# Side-chain requirements of a minibinder against a DUF4269 domain-containing protein

The site on this DUF4269 domain-containing protein from Bacillales mixes aromatic and aliphatic side chains with charged ones, across a helix and nearby strands. A binder must cover the nonpolar surface without stripping water from charges that it cannot pair. Here an 83-residue minibinder is varied one mutation at a time, each step being compared with the incumbent, the best design so far. All structures are computational predictions, and all outcomes are calculated from their interfaces rather than measured.

Target sequence: MRPDHYKLLYDFVSWAGEQPHIAGIALVGPGADDENEEDSDLSFLIISDKKTKTLETILHQFQFDLMEQATREEWGLLTTLRIVYGGGIKAEYGVAGEEWLQLPMDQAMGDTVMKGFKVIWEREEMFGQITGYIEAHQF

Starting binder: SEREREFILELMERGERNGFDPEIVDALRRGDFEAFAAAVARDEEKPEFLRRFAARIVRRGERRVRRVLYFLVKYHAERRAAQ

The two are predicted to dock like this:
Amino acid sequence: MRPDHYKLLYDFVSWAGEQPHIAGIALVGPGADDENEEDSDLSFLIISDKKTKTLETILHQFQFDLMEQATREEWGLLTTLRIVYGGGIKAEYGVAGEEWLQLPMDQAMGDTVMKGFKVIWEREEMFGQITGYIEAHQF
Amino acid sequence: SEREREFILELMERGERNGFDPEIVDALRRGDFEAFAAAVARDEEKPEFLRRFAARIVRRGERRVRRVLYFLVKYHAERRAAQ
């Protein structure tokens, strides 16, 4: 993890902890794997009971650095924001409600979380299906 | 590992210089991650998100987030030193 991604991790988690609508945050993908030596972008999975408001506040209130580019993509109940900050710092913010977590684990999601998945915090073990899947497939 | 040991030593040096809770410094010296997380969770000078994260680690026995907790504590100390 690059020093600048590390700063982004701290700033985002610290800011998100003040947001009343955010119920869970996890790191996802290669950047969440301690043994990954590649320089990987940060990908966050964010569970919120106000999805649209959460997306707007990540874009307009979370002030890590100047935003050079932002791309929004819809994946059913999950919406992703991909942001390029100054200095080439890239982050992806996947935002969904709890209903997205209740969907059956499909192979694409399973493949993604097997690349790396670290819970930062969660309400009432909401990531339990994901962490259980990972434990069942590690060995 | 030697890389993790070097990081822990750097974090101890920053902690002693920046007035970390002695319990945090002691846990780092022993290489005792669970004691480190417990000490962070009890340290009232840490922000609430960091204390909650550390408390979850202790409650669940989580080891996969060891590096994240070390980085968050280190960066918190660096930000306070810059104030």
């Amino acid at each position: 993890m690059r020093p600048d991604h590390y700063k982004l991790l701290y700033d985002f988690v610290s800011w998100a902890g003040e947001q009343p609508h955010i119920a869970g945050i996890a790191l996802v993908g290669p950047g969440a794997d301690d043994e990954n030596e590649e320089d990987s972008d940060l990908s966050f999975l964010i569970i919120s009971d106000k999805k649209t408001k959460t997306l707007e506040t990540i874009l307009h209130q979370f002030q890590f650095d100047l935003m050079e580019q932002a791309t929004r993509e819809e994946w059913g109940l999950l919406t992703t924001l991909r942001i390029v900050y100054g200095g080439g710092i890239k982050a992806e913010y996947g935002v969904a409600g709890e209903e997205w977590l209740q969907l059956p684990m499909d192979q694409a999601m399973g493949d993604t979380v097997m690349k790396g998945f670290k819970v930062i915090w969660e309400r009432e073990e909401m990531f339990g299906q994901i962490t259980g899947y990972i434990e069942a497939h590690q060995f | 590992s030697e890389r993790e040991r070097e990081f822990i030593l750097e974090l101890m040096e920053r902690g002693e210089r920046n007035g970390f809770d002695p319990e945090i410094v002691d846990a780092l010296r022993r290489g005792d991650f669970e004691a480190f997380a417990a000490a962070v969770a009890r340290d009232e000078e840490k922000p609430e998100f960091l204390r909650r994260f550390a408390a979850r680690i202790v409650r669940r026995g989580e080891r996969r987030v060891r590096r994240v907790l070390y980085f968050l504590v280190k960066y918190h100390a660096e930000r306070r030193a810059a104030q």

Initially, binder helix 4 sets F49 against the target helix and F53 and R56 against a strand. Helix 5 lies along target Y6, K7, Y10 and D11.

## Step 1: Y75V

With Y75V, the modelled interface improves greatly, and the variant becomes the incumbent. The helix 5 tyrosine rests against target K7 and Y10; valine keeps both contacts and adds Y6. Elsewhere, binder R60 gains a salt bridge to target E122, while binder R64 loses a backbone hydrogen bond to target K118. A compact nonpolar side chain may let the helices fit more closely.

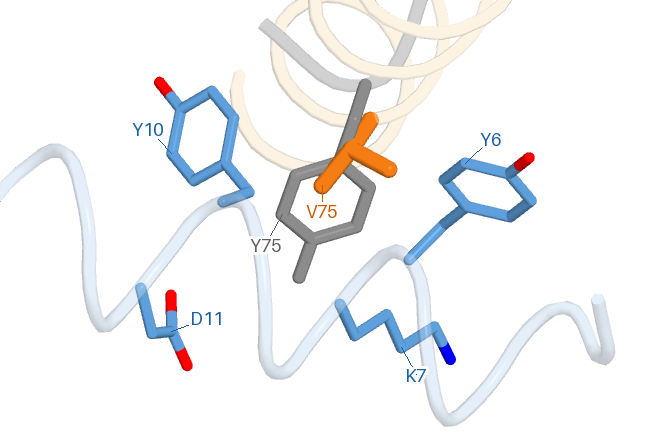
Y75V, with the old side chain gray, the new one orange and target Y6, K7, Y10 and D11 blue. Here and below, any dashes link polar atoms that lie close in one sampled model; only those that persist from model to model count as bonds in the text.

## Step 2: P47I

The modelled interface deteriorates sharply with P47I. The loop proline only grazes target Y10, yet the isoleucine variant cannot be placed reliably on the target. So slight a contact explains little; proline's rigid backbone may help position the adjoining helix 4.

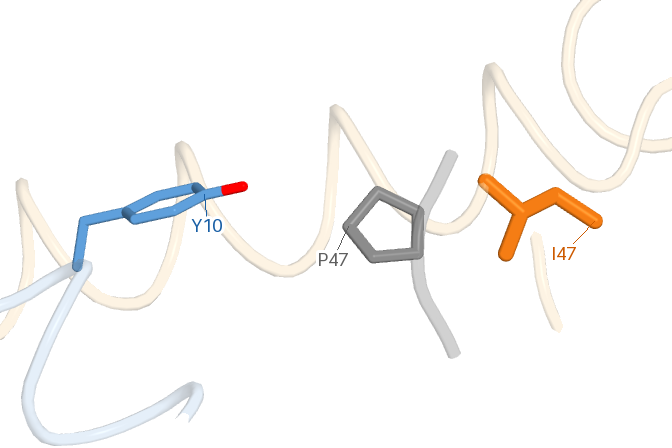
P47I laid onto the earlier pose, beside target Y10.

## Step 3: R3H

R3H causes a large deterioration. Arginine in helix 1 forms a salt bridge with target E37, whereas histidine yields no dependable binding geometry. Shorter and mostly neutral, it probably cannot sustain that pairing.

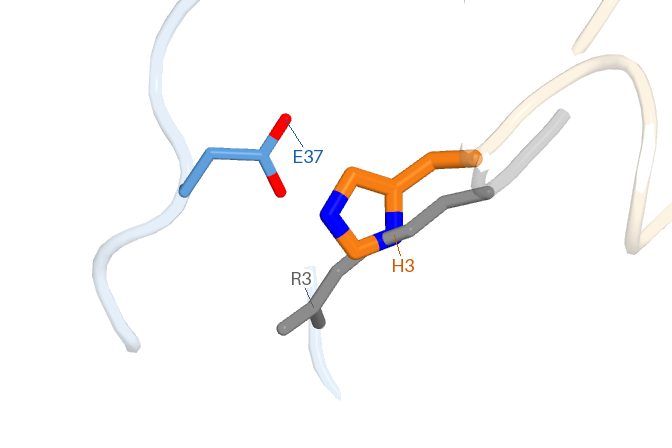
R3H laid onto the earlier pose, beside target E37.

## Step 4: E78K

Under E78K, the modelled interface deteriorates severely. The helix 5 glutamate makes marginal contact with target K7, and with lysine the binder's placement becomes uncertain. Reversing the charge plausibly turns a loose attraction into repulsion.

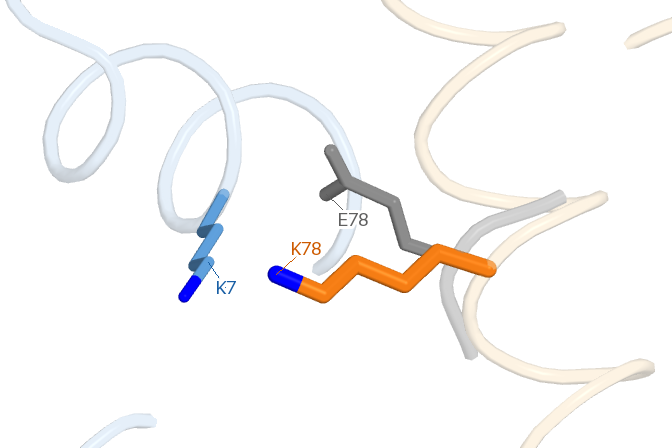
E78K laid onto the earlier pose, beside target K7.

## Step 5: V75F

A large deterioration follows V75F, so valine stays. Its contacts with target Y6, K7 and Y10 give way to an ill-defined complex. Both phenylalanine and tyrosine fare much worse than valine, suggesting that a ring is too bulky for a close fit.

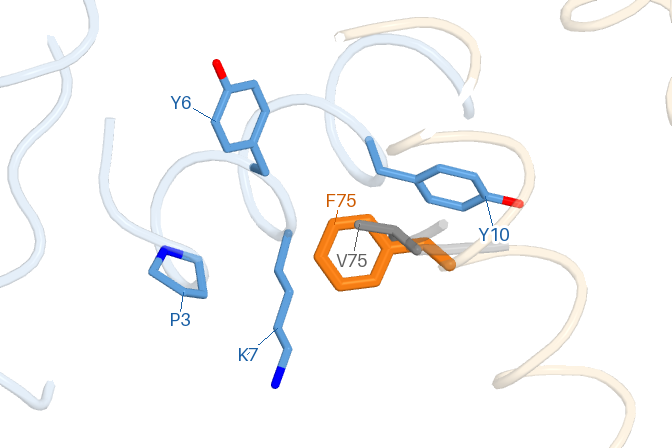
V75F laid onto the earlier pose, with target P3, Y6, K7 and Y10.

## Step 6: M12A

M12A improves the modelled interface and joins Y75V in the incumbent. Neither methionine nor alanine at this helix 1 position touches the target consistently, so contacts do not explain the gain. Alanine's preference for helices could act indirectly through the binder's fold.

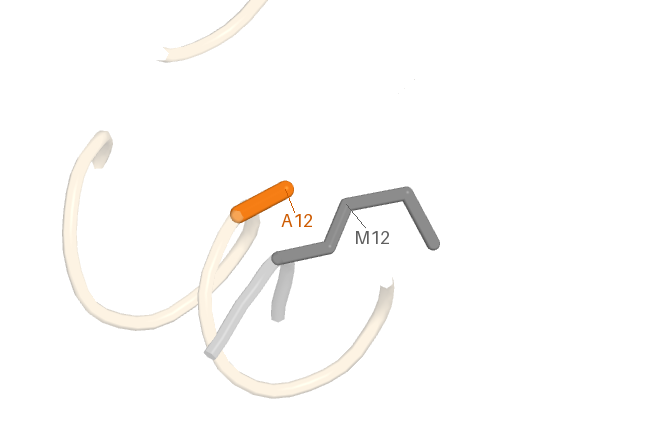
M12A, with no target residue close enough to be drawn.

## Step 7: R79V

The modelled interface deteriorates greatly with R79V. Arginine reaches from helix 5 to form a salt bridge with target D11, and the valine variant has no reliable placement. The likely cause is that valine offers neither the charge nor the length.

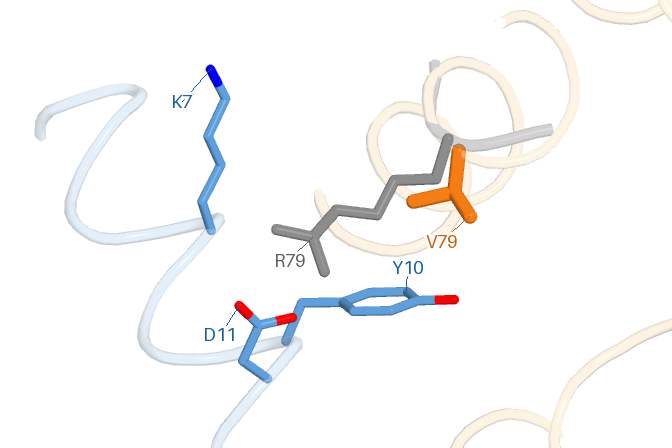
R79V laid onto the earlier pose, with target K7, Y10 and D11.

## Step 8: V68L

V68L leaves the modelled interface about as good as before and is not retained. Valine in helix 5 brushes target L9, K118 and I120, while leucine settles against Y6, L9 and L27. There appears to be room for the larger side chain, but filling it brings no evident benefit.

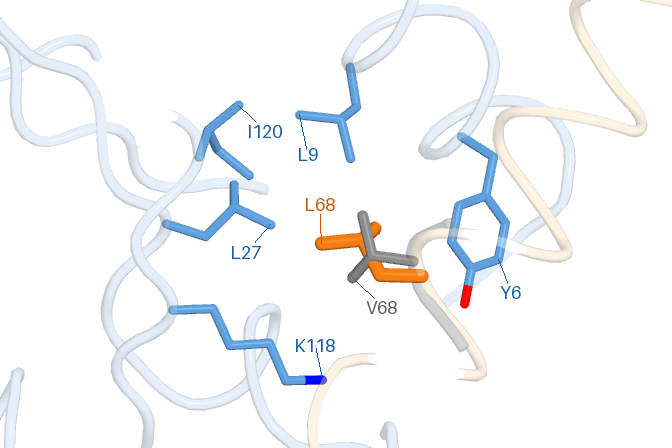
V68L among target Y6, L9, L27, K118 and I120.

## Step 9: H76L

With H76L comes a severe deterioration. The helix 5 histidine both lies against target Y10 and hydrogen-bonds to it; with leucine, the complex is poorly determined. Nonpolar bulk apparently cannot replace a flat ring that also supplies a polar partner.

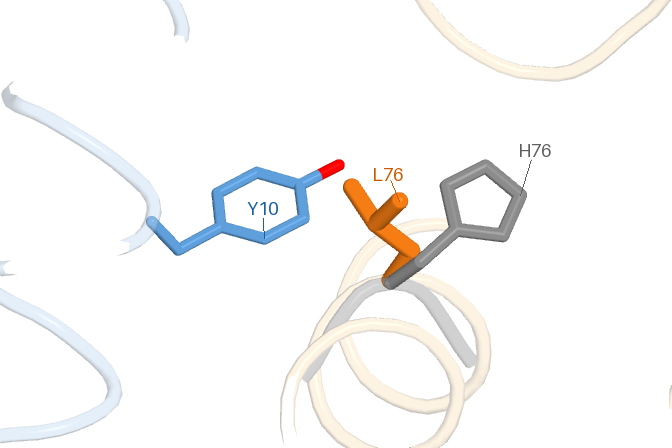
H76L laid onto the earlier pose, beside target Y10.

## Step 10: F71E

The modelled interface improves with F71E, making Y75V/M12A/F71E the incumbent. Glutamate in helix 5 contacts target Y6, as phenylalanine does, while binder R67 loses its packing against target D34 and its hydrogen bond to that residue's backbone. These changes do not account for the gain, though a polar side chain may suit the position if it is partly exposed.

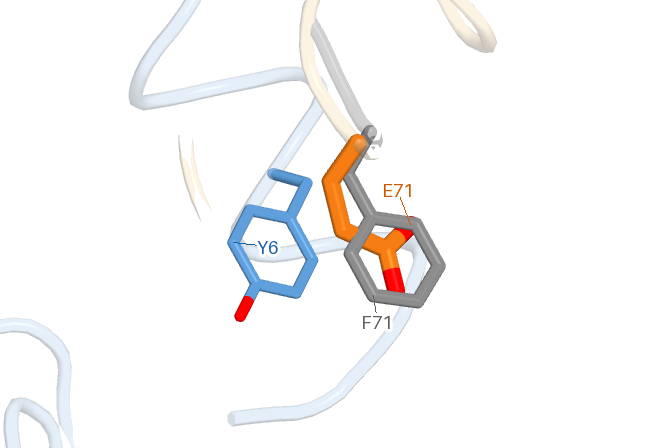
F71E beside target Y6.

## Step 11: F49H

F49H makes the modelled interface deteriorate sharply. Phenylalanine in helix 4 covers target Y10, V13 and S14, whereas histidine contacts S14 and E18. The smaller, more polar ring seems a poor match for the nonpolar patch formed by Y10 and V13.

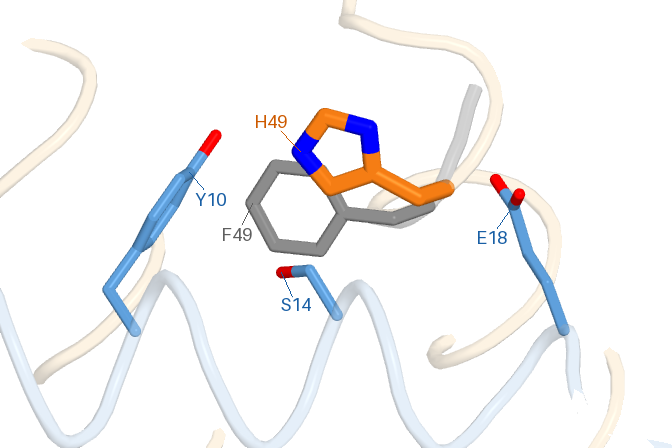
F49H, with the old binder laid onto the new pose, near target Y10, S14 and E18.

## Step 12: F49Y

A large deterioration results from F49Y. Phenylalanine's fit against target Y10, V13 and S14 is replaced by an uncertain binding arrangement. Tyrosine adds only a hydroxyl, so this result and that of histidine suggest a need for a wholly nonpolar ring of just this size.

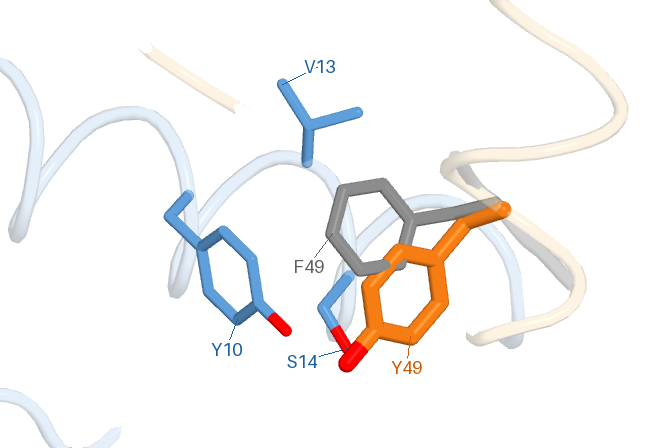
F49Y laid onto the earlier pose, with target Y10, V13 and S14.

## Step 13: E6R

The modelled interface holds roughly steady under E6R, and the incumbent stands. Neither side chain at this binder helix 1 position makes lasting contact with the target, which probably explains why a charge reversal is tolerated.

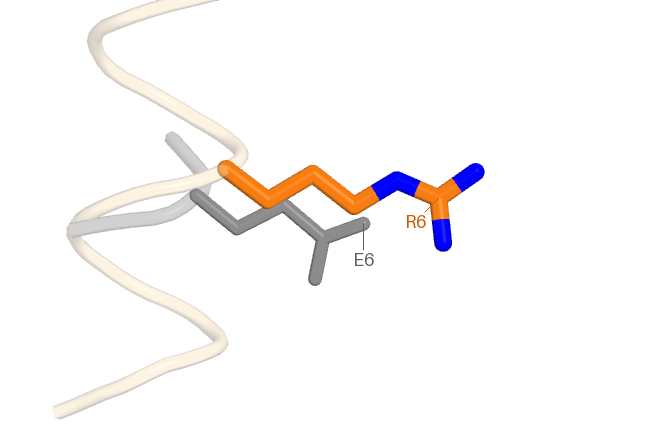
E6R, with no target residue close enough to be drawn.

## Step 14: R79M

With R79M, the modelled interface deteriorates severely. Arginine pairs with target D11, but methionine gives no trustworthy placement. Since a long neutral side chain fails as the short valine does, charge appears to matter beyond reach alone.

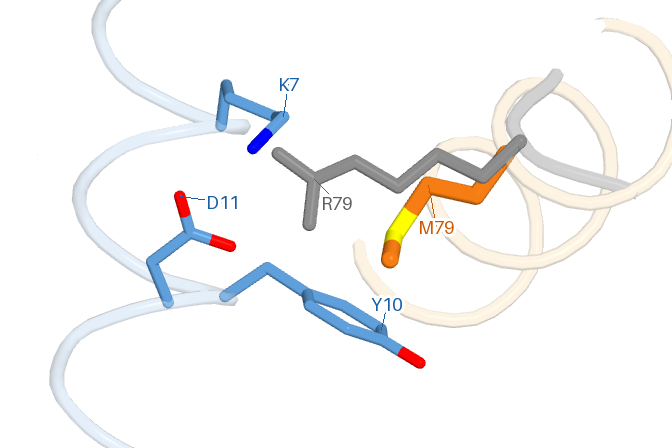
R79M with target K7, Y10 and D11.

## Step 15: L72F

L72F brings a large deterioration. Leucine in helix 5 nestles against target L9 and Y10, while the phenylalanine variant cannot be positioned with confidence. Both are hydrophobic, so the difficulty is probably the size and rigidity of the ring.

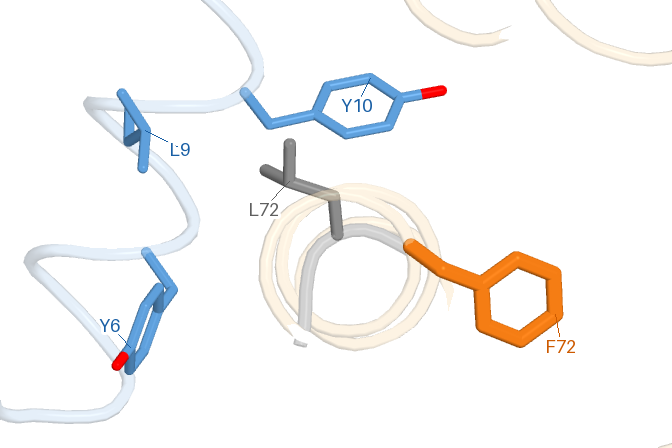
L72F laid onto the earlier pose, with target Y6, L9 and Y10.

## Step 16: E71Y

The modelled interface deteriorates with E71Y, and glutamate is kept. Tyrosine maintains the contact with target Y6, and binder R67 regains its packing and hydrogen bond with target D34. Both aromatic residues tried here come with these extra contacts, yet both trail glutamate, perhaps because its charge or flexibility suits the position better.

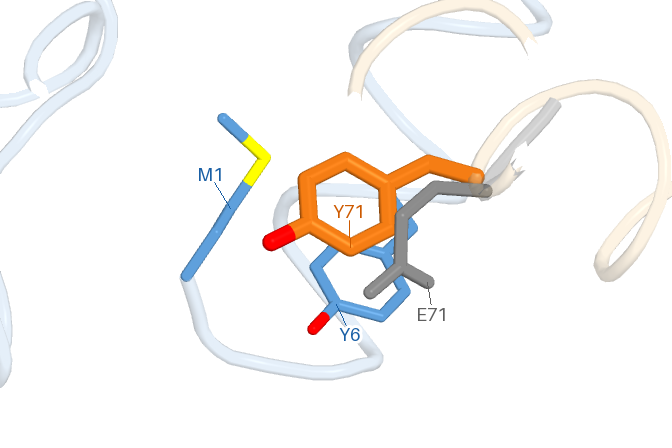
E71Y with target M1 and Y6.

## Step 17: V75E

Under V75E, the modelled interface deteriorates greatly. Glutamate keeps valine's contacts with target K7 and Y10 but loses Y6, and it forms no salt bridge with K7. New contacts of binder R67 with target D34 and binder V68 with target K118 do not compensate. Taken with the aromatic variants, this suggests that the position needs to be both small and nonpolar.

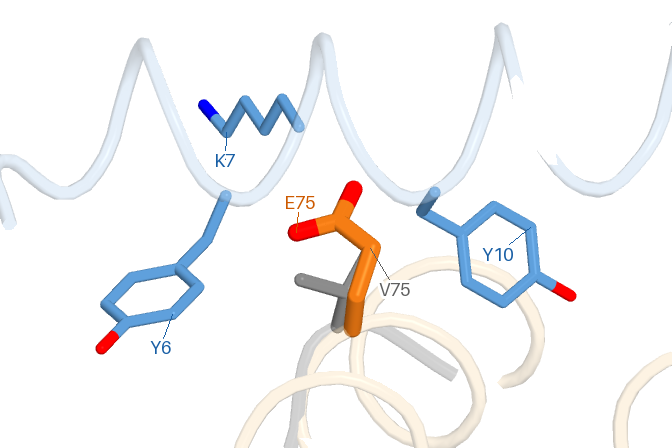
V75E with target Y6, K7 and Y10.

## The design carrying Y75V/M12A/F71E

The best design overall is Y75V/M12A/F71E. Its modelled interface is greatly improved over the start and is predicted with confidence.

Final binder: SEREREFILELAERGERNGFDPEIVDALRRGDFEAFAAAVARDEEKPEFLRRFAARIVRRGERRVRRVLYELVKVHAERRAAQ

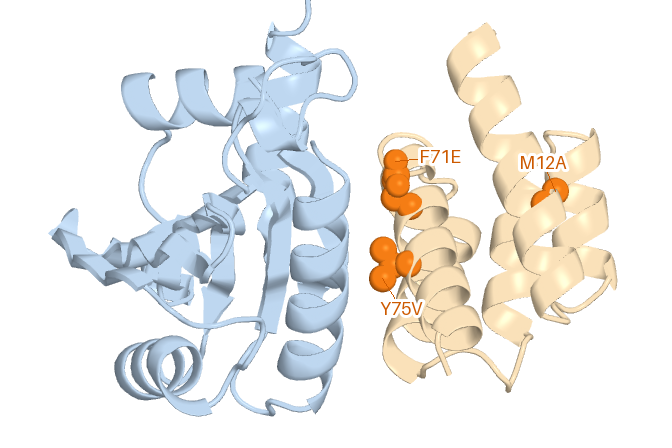
The whole final complex, with the target pale blue, the binder pale orange and side chains that differ from the start as orange spheres.

## What the target wants from a binder

The predictions favor closely fitted side chains around target Y10. On the binder, these are a nonpolar phenylalanine ring at 49, an aliphatic leucine at 72, a compact valine at 75 and a hydrogen-bonding histidine at 76. Around them, the predictions favor complementary charges: binder R79 with target D11, binder R3 with target E37 (a pairing not evident in the final model) and binder E78 near target K7. Binder F53, R56, R60 and V65 extend the interface over target K118 to E125, although no mutation tests them.

Glutamate is preferred to an aromatic ring at binder position 71. Proline at 47 and alanine at 12 are also favored despite little or no target contact, while positions 6 and 68 tolerate the substitutions tried. The changes to avoid are polar rings at 49, aromatic bulk at 72 or 75, a carboxylate at 75, loss of hydrogen bonding at 76, and removal or reversal of the complementary charges. Additional contacts do not by themselves make a better modelled interface.